A tyrosine on a β-strand of the ribonuclease P protein component from Fastidiosibacteraceae lies at the centre of the site considered here, with hydrophobic side chains and several lysines around it. The binder is an antibody Fv.

Target sequence: MLRNTLAKENILRGNEISAAFDHIFHKIYTPHFSFLIAEKSDEIPAVGVIIAKKKVKSAVKRNLCRRLIKESFRRHKHLFVGKAVVAIATKSAKSAQKGELWQSLEQFISASEVL

Starting Fv: VH: QVQLQESGPGLVKPSETLSLTCTVSGGSISSSNYYWGWIRQPPGKGLEWIGSINYSGDTDYNPSLKSRVTISVDTSKNQFSLKMNSMTAADTAVYYCARLAKVRNRNGVVGNIYPIDYWGQGTLVTVSS VL: QSALTQPPSVSGAPGQRVAISCTGSSAKSEFRADVHWYQQLPRTAPKLLIYGNNQRPSGVPDRFSGSQSGTSASLVITGLQPEDEADYFCQSYDLIDDVTVFGTGTKVTVL

The predicted pose of the binder on its target:
């Protein structure tokens, strides 16, 4: 059984985010996050998170968003084999409650199941 | 049917401040579904986004204009406004107000993309001595 | 500056197909949202023609279609008609910086 963990190889670093974007093939927009999905040359699913401080000034809120995005990705890594996903917070994330942020992620996962 | 109408002076002297108001009718400015924008078009040229505002005052500005632009909203009058300082001849243009509306993705999810679904008719502002 | 690049003009005879490209010119073009298209008839305000790359609002004829591939988007007009003579602008949104960007515009001439 595949384990639902996030190792270092499942996290995109800054330079890896830029490189992944030469190969974007799909975009999914939800109320609080936009998701850009790229092909990878290897099978390892990876996620990157971009939350601009100017959009979400609270460090607590930014950390919550990062945690929820990573948790959602961790649970559904099987959908993203050979894919790189970059999640970008929208301005509305700054005032969204945890449940609303999670609903945005559930919409992303549902849209991803039909890829 | 929603309509947007620009109002303000058609002539502004160099170095003075442009002040325009957009009046929204047939719909409410007080909705989280919309942003309200200003766009300009110099004669014979393309479109340039100036900035956008929502009902709660959240704004975004074109970085090249940000130092001289203020956009504001007055929900009680169903209006939003543009002030642009230090006008020059290069600012001569038709100025449009616009509604930016949320749309659904193809998968039915209400997204965060906002095409302009209604434009005002535009008002020519000439900057001349 | 960071405008989206469009050809300045394209032309076709009535009934023909024309295509208009819309291409980002910077390294940051990959952070843009889907593309919208506007038609501006002479001496009028622009009007929404296509949104989300390929979706038509109610009332827009099906001879107008849009697509995206990589960092480029395209508007296609089939069955070109005299009333299609207008300026066409693409528009996108920078998802990082929250900046709206218009294309340079394309004049469509019907011969």
């Amino acid at each position: 059984m595949l384990r639902n963990t996030l190792a270092k190889e499942n996290i995109l670093r800054g330079n890896e985010i830029s490189a992944a974007f030469d190969h974007i093939f799909h975009k999914i927009y939800t109320p609080h996050f936009s998701f850009l999905i790229a092909e990878k040359s290897d099978e390892i699913p990876a996620v990157g998170v971009i939350i601009a401080k100017k959009k979400v000034k609270s460090a607590v809120k930014r950390n919550l968003c990062r945690r929820l995005i990573k948790e959602s990705f961790r649970r559904h890594k099987h959908l993203f084999v050979g894919k790189a996903v970059v999640a970008i917070a929208t301005k509305s994330a700054k005032s969204a409650q945890k449940g609303e942020l999670w609903q945005s992620l559930e919409q992303f996962i549902s849209a991803s199941e039909v890829l | 049917q929603v309509q947007l109408q620009e109002s303000g002076p058609g002539l502004v002297k160099p170095s003075e401040t442009l002040s325009l108001t957009c009046t929204v009718s047939g719909g409410s400015i007080s909705s989280s579904n919309y942003y309200w924008g200003w766009i300009r078009q110099p004669p014979g040229k393309g479109l340039e986004w100036i900035g956008s505002i929502n009902y709660s005052g959240d704004t975004d500005y074109n970085p090249s204009l940000k130092s001289r632009v203020t956009i504001s909203v007055d929900t009680s009058k169903n209006q939003f406004s543009l002030k642009m300082n230090s006008m020059t001849a290069a600012d001569t243009a038709v100025y449009y107000c616009a509604r930016l509306a949320k749309v659904r993705n193809r998968n039915g999810v209400v997204g965060n993309i906002y095409p302009i679904d209604y434009w005002g008719q535009g008002t020519l502002v000439t900057v001349s001595s | 500056q960071s405008a989206l690049t469009q050809p300045p003009s394209v032309s076709g005879a009535p009934g023909q197909r024309v295509a208009i490209s819309c291409t980002g010119s910077s390294a940051k073009s990959e952070f843009r949202a889907d593309v919208h298209w506007y038609q501006q008839l002479p001496r009028t305000a622009p009007k929404l023609l296509i949104y989300g790359n390929n979706q038509r609002p109610s009332g827009v004829p099906d001879r107008f279609s849009g697509s995206q591939s990589g960092t480029s988007a395209s508007l296609v007009i089939t069955g070109l008609q005299p009333e299609d003579e207008a300026d066409y602008f693409c528009q996108s949104y920078d998802l990082i910086d929250d900046v709206t960007v218009f294309g340079t515009g394309t004049k469509v001439t019907v011969l």

All structures and effects described here come from computation, and none has been confirmed by experiment. Residues are numbered sequentially along each chain, without an antibody numbering scheme. Each mutant carries one swap and is compared with the incumbent, the best design up to that point.

## Light-chain Leu95Lys

Light-chain Leu95, in CDR-L3, packs against Tyr29, Ser34 and Ile88 of the target, and its backbone hydrogen-bonds to Lys55. The swap to lysine is predicted to be strongly deleterious. The model cannot place the mutant with confidence. A likely cause is the cost of burying a charge on a largely nonpolar surface.

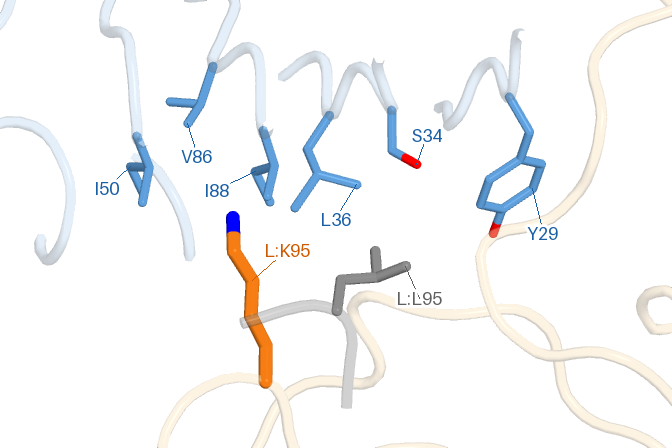
Light-chain Leu95Lys laid onto the incumbent's pose near target Tyr29, Ser34 and Ile88, with the old side chain gray, the new one orange and target residues blue. In every panel, a dashed line is a polar contact in that particular model; the discussion ignores those that don't recur across predictions.

## Heavy-chain Asp58Tyr

In CDR-H2, heavy-chain Asp58 forms salt bridges with the target's Lys91 and Lys94. With tyrosine here, the Fv is far less likely to bind, by the model. No reliable pose emerges, perhaps because a bulky, neutral ring cannot offset the charge of these lysines.

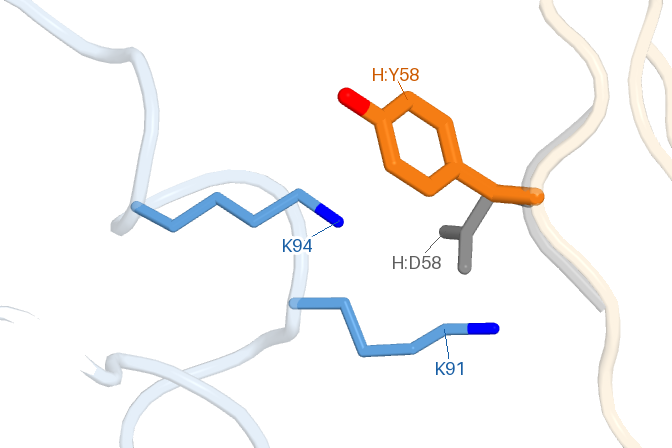
Heavy-chain Asp58Tyr laid onto the incumbent's pose beside target Lys91 and Lys94.

## Light-chain Asp97Gln

Light-chain Asp97 meets target Lys54 through both a salt bridge and a backbone hydrogen bond. Glutamine is predicted to be deleterious. The backbone bond survives, but the salt bridge goes, and heavy-chain Asp60 stops packing on target Lys91. The missing charge probably accounts for the loss, since an amide is polar but cannot form an ion pair.

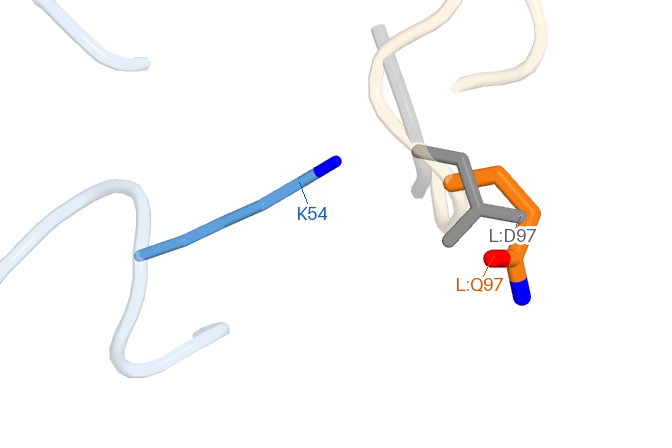
Light-chain Asp97Gln with target Lys54.

## Light-chain Phe31Trp

Light-chain Phe31, in CDR-L1, rests against the target's Phe21. Enlarging it to tryptophan is predicted to be neutral, and the incumbent stays. The new ring makes no steady contact, while light-chain Gln68 gains a hydrogen bond to target Lys27. The gain and the loss may roughly cancel.

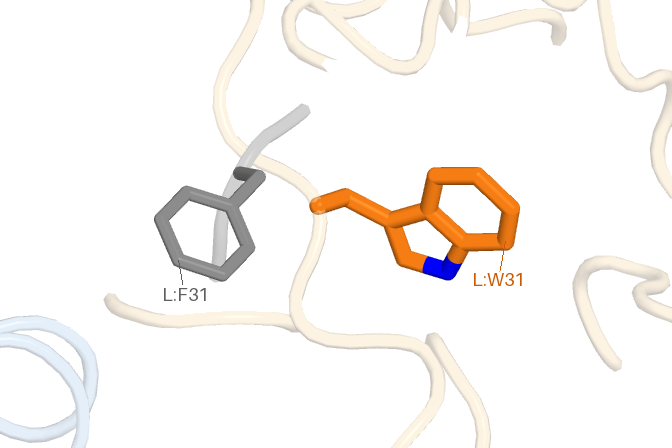
Light-chain Phe31Trp, with the old binder laid onto the new pose and no target residue near enough to draw.

## Light-chain Glu30Lys

The neighbouring light-chain Glu30 has no steady contact with the target. Reversing its charge with lysine is predicted to be beneficial, and this mutant becomes the incumbent.

The lysine forms a salt bridge with target Asp22, hydrogen-bonds to the backbone of Ser18, and packs along Ser18 and Phe21. This appears to outweigh the loss of the salt bridge from heavy-chain Asp58 to target Lys94 and of the hydrogen bond from heavy-chain Asn112 to the target's Thr30 backbone. Even a lysine-rich target has acidic spots, and glutamate was presumably mismatched with this one.

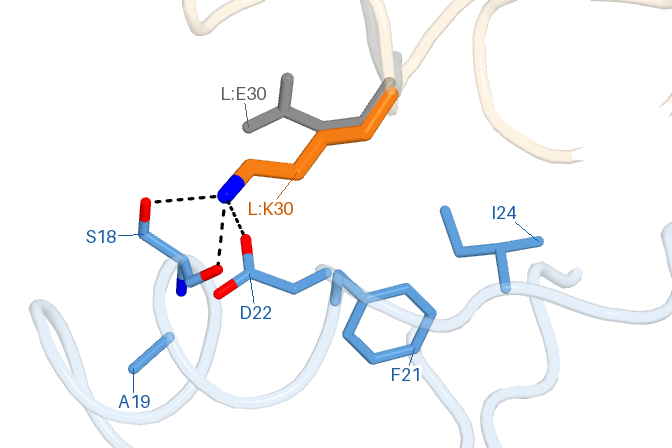
Light-chain Glu30Lys among target Ser18, Phe21 and Asp22.

## Light-chain Lys30Phe

The next swap puts phenylalanine in place of light-chain Lys30, with its contacts to target Ser18, Phe21 and Asp22. By the model, the mutant is much less likely to bind. The ring finds no steady partner. Light-chain Ile96 also loses a backbone hydrogen bond to target Lys55, although heavy-chain Asn112 now packs on target Tyr29. With neither glutamate nor phenylalanine engaging here, lysine's advantage seems to lie in a positive charge on a long, flexible arm.

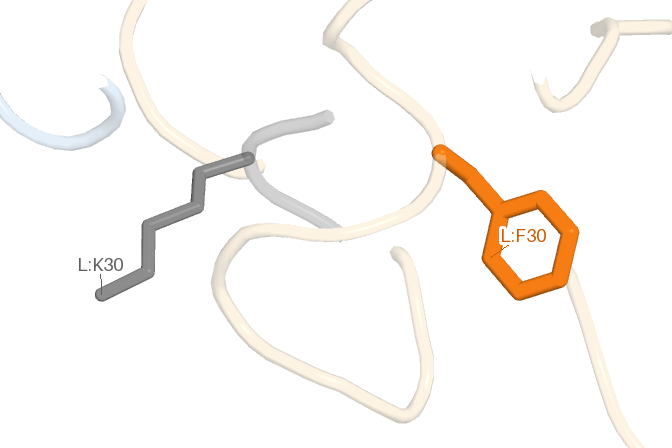
Light-chain Lys30Phe, with the old binder laid onto the new pose and no target residue within drawing range.

## Light-chain Asp34Ser

Light-chain Asp34 packs on target Tyr29 and hydrogen-bonds to it, with backbone bonding contributing as well. A strongly deleterious effect is predicted for serine, and the model settles on no dependable pose. Serine can form hydrogen bonds, but it is shorter and uncharged, and probably cannot reproduce the way aspartate holds the tyrosine.

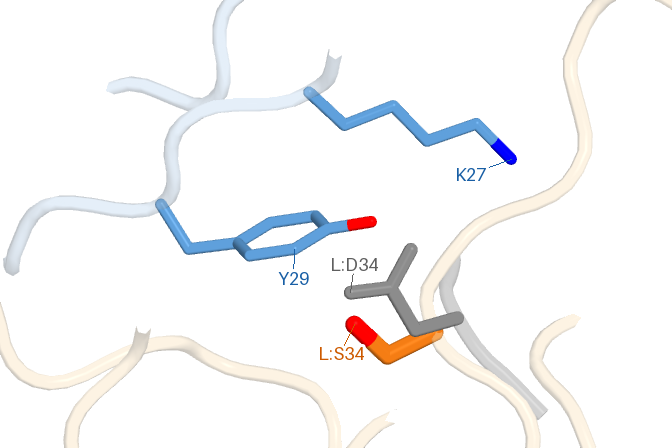
Light-chain Asp34Ser laid onto the incumbent's pose near target Lys27 and Tyr29.

## Light-chain Ile96Met

Light-chain Ile96 packs against the target's Ile50 and Ile88, and its backbone bonds to Lys55. Methionine makes binding less likely, by the model. It still touches both isoleucines, but the backbone bond disappears, while light-chain Asp98 gains packing on target Lys55. The stiffer, β-branched isoleucine may hold the loop in better register, so hydrophobicity alone seems insufficient.

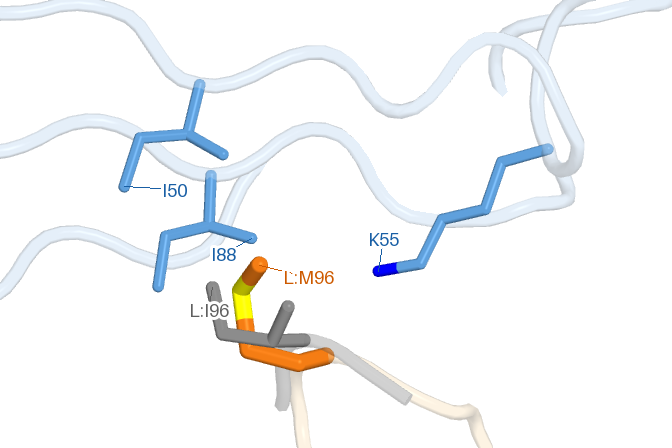
Light-chain Ile96Met with target Ile50, Lys55 and Ile88.

## Heavy-chain Val109Phe

In CDR-H3, heavy-chain Val109 lies against target Thr30 and Gln107. Phenylalanine is predicted to be neutral, so valine remains. The ring keeps the Gln107 contact but not the one with Thr30, and light-chain Phe31 gains packing on target Ile88. There is apparently room for a large side chain, though a flat ring gains nothing from it.

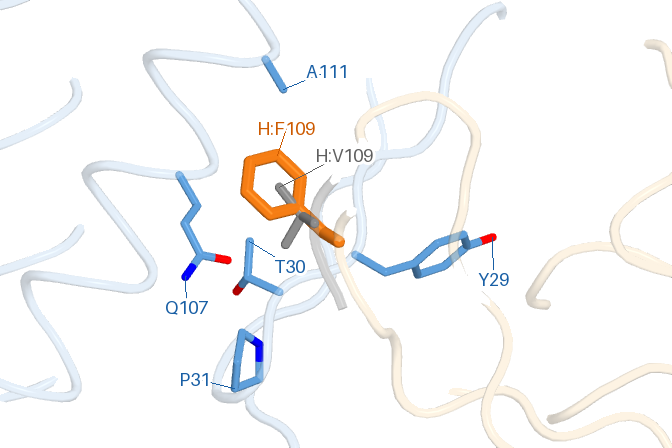
Heavy-chain Val109Phe near target Thr30, Pro31, Gln107 and Ala111.

## Light-chain Arg32Glu

Light-chain Arg32 contacts the target through a backbone hydrogen bond to Lys27. The swap to glutamate is predicted to be severely deleterious, and the resulting pose is too uncertain to interpret. Glutamate has the same backbone, so the original contact does not explain the result. An added negative charge close to light-chain Asp34 may unsettle the loop.

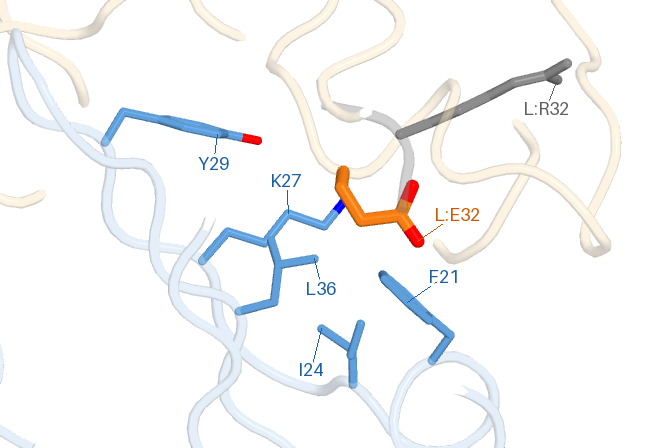
Light-chain Arg32Glu with target Phe21, Ile24, Lys27, Tyr29 and Leu36.

## Light-chain Ala33Asn

The methyl group of light-chain Ala33 packs on target Tyr29. Asparagine leaves the Fv far less likely to bind, by the model. The new residue loses Tyr29 and only grazes Lys27. Contacts appear elsewhere: salt bridges from heavy-chain Asp58 to target Lys94 and from light-chain Asp34 to target Lys27, and a backbone bond from light-chain Asp97 to target Lys54. They do not compensate, which suggests that the close fit of a small residue against the tyrosine matters more.

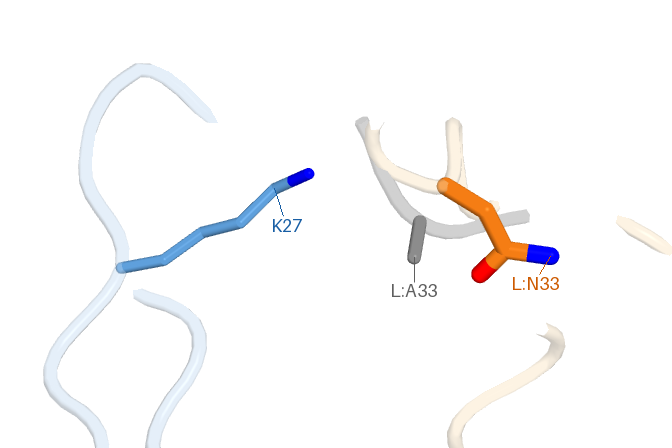
Light-chain Ala33Asn near target Lys27, with the old binder laid onto the new pose.

## Light-chain Asp98Phe

Light-chain Asp98 forms a salt bridge with target Lys55 and packs on Lys91. The prediction for phenylalanine is strongly deleterious, with no trustworthy placement of the Fv. As at heavy-chain position 58, an aromatic ring is probably a poor substitute for a carboxylate between lysines.

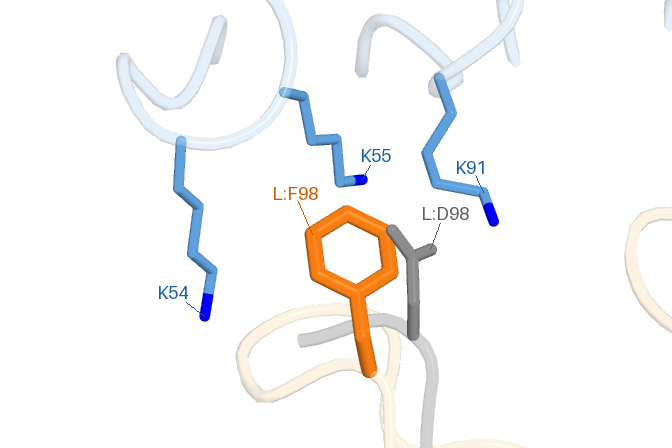
Light-chain Asp98Phe laid onto the incumbent's pose among target Lys54, Lys55 and Lys91.

## Light-chain Arg32Phe

Light-chain Arg32, whose backbone bonds to target Lys27, is now swapped for phenylalanine. The mutant is more likely to bind, by the model, and takes over as the incumbent.

The backbone bond persists, the ring adds no steady contact, and light-chain Leu95 loses its packing on target Ile88. The contacts therefore do not explain the gain. Since phenylalanine is predicted to beat both arginine and glutamate, an uncharged side chain may suit the loop better.

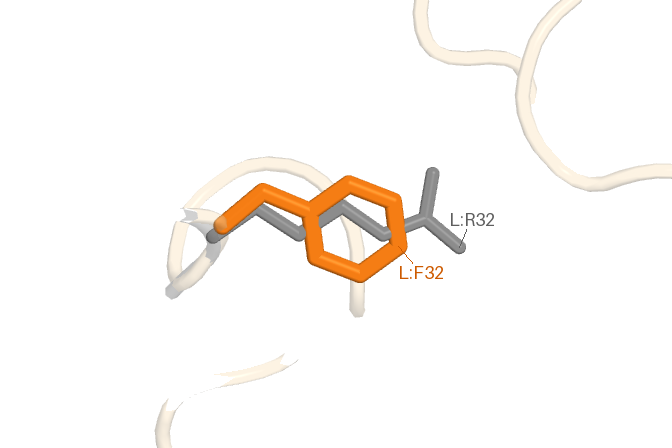
Light-chain Arg32Phe, with no target residue close enough to be shown.

## Heavy-chain Val109Ile

In the current incumbent, heavy-chain Val109 packs only on target Gln107. Isoleucine is predicted to be beneficial and is carried forward in the new incumbent. It reaches target Thr30 as well as Gln107, although light-chain Leu95 no longer packs on target Tyr29. Isoleucine keeps valine's branching and adds a carbon, which plausibly fills this space more snugly than either valine or phenylalanine.

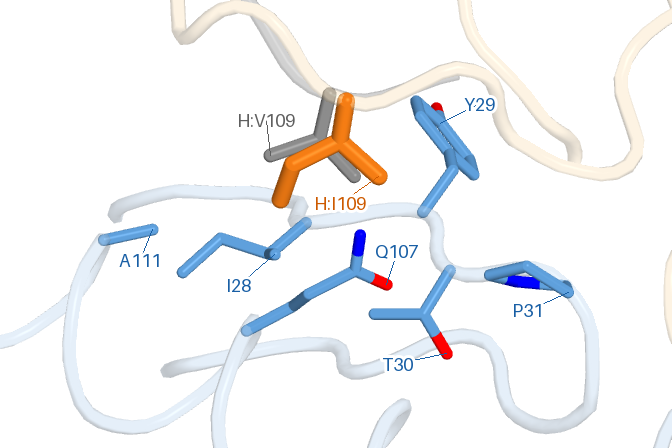
Heavy-chain Val109Ile near target Thr30, Pro31, Gln107 and Ala111.

## Heavy-chain Ile113Leu

Heavy-chain Ile113 also packs on target Tyr29. Its isomer leucine is predicted to be neutral and is not adopted. The contact is preserved, suggesting that the exact branching matters little here.

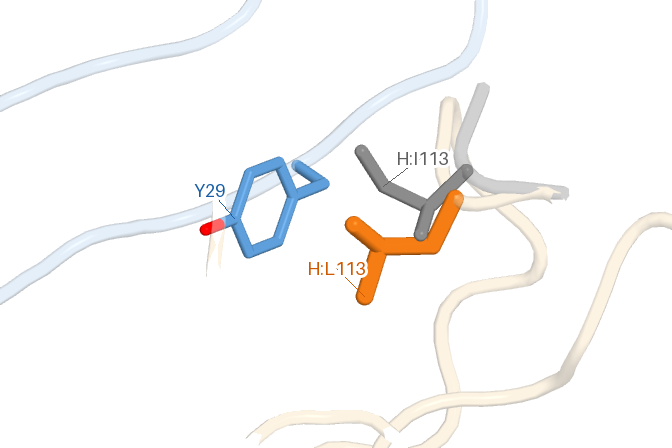
Heavy-chain Ile113Leu beside target Tyr29.

## Heavy-chain Tyr35Trp

In CDR-H1, heavy-chain Tyr35 hydrogen-bonds to target Lys91. With tryptophan, the Fv is about as likely to bind, by the model, and the incumbent stands. The new ring has no steady contact, and heavy-chain Asp58 and light-chain Asp98 both let go of target Lys91. In exchange, heavy-chain Asp58 pairs with target Lys94, and the backbone of heavy-chain Thr59 bonds to target Lys91. These flexible lysines seem able to change partners at little cost.

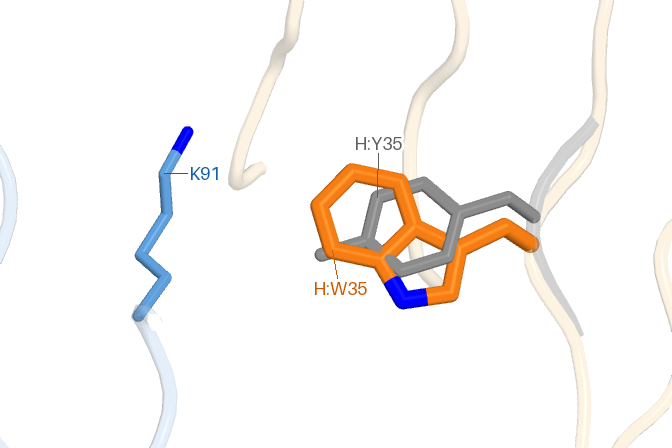
Heavy-chain Tyr35Trp beside target Lys91.

## The resulting design

The best design combines light-chain Glu30Lys, light-chain Arg32Phe and heavy-chain Val109Ile. By the model, it is far more likely to bind than the starting Fv, and its interface is predicted with confidence. Light-chain Phe31, though unchanged, now packs on target Ile17, Leu36 and Ile88.

Final Fv: VH: QVQLQESGPGLVKPSETLSLTCTVSGGSISSSNYYWGWIRQPPGKGLEWIGSINYSGDTDYNPSLKSRVTISVDTSKNQFSLKMNSMTAADTAVYYCARLAKVRNRNGIVGNIYPIDYWGQGTLVTVSS VL: QSALTQPPSVSGAPGQRVAISCTGSSAKSKFFADVHWYQQLPRTAPKLLIYGNNQRPSGVPDRFSGSQSGTSASLVITGLQPEDEADYFCQSYDLIDDVTVFGTGTKVTVL

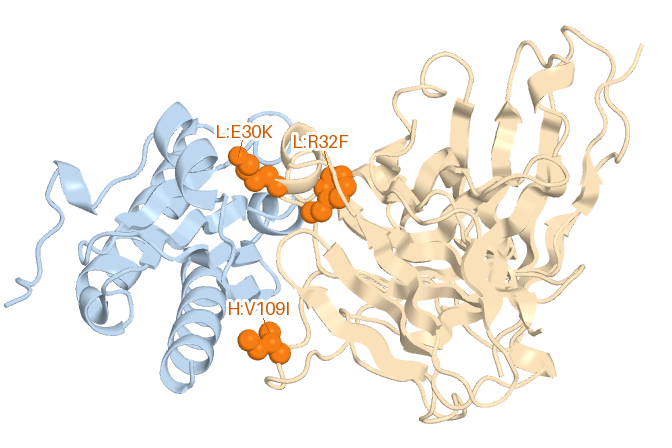
The whole final complex, with the target pale blue, the binder pale orange and the side chains that differ from the start as orange spheres.

## What this target wants

Around target Tyr29, the predictions favor a small alanine at light-chain 33, aspartate at light-chain 34, and either isoleucine or leucine at heavy-chain 113. On the adjoining surface formed by target Ser34, Ile50 and Ile88, they favor the branched hydrophobic side chains of light-chain Leu95 and Ile96. Isoleucine is the preferred fit at heavy-chain 109, against target Thr30 and Gln107.

Charge is best matched locally. The predictions favor aspartates at heavy-chain 58 and light-chain 98, facing target Lys91 and Lys55, and at light-chain 97, although its salt bridge to target Lys54 is absent from the final model. Lysine is favored at light-chain 30, opposite target Asp22, and phenylalanine at light-chain 32, for reasons that remain unclear.

The predictions argue against aromatic rings in place of the charged residues that form salt bridges, lysine at light-chain 95, glutamate at light-chain 32, methionine at light-chain 96, and disturbing the fit of light-chain 33 and 34 against the target's tyrosine. Larger rings at light-chain 31 and heavy-chain 35 and 109 are tolerated but bring no predicted benefit.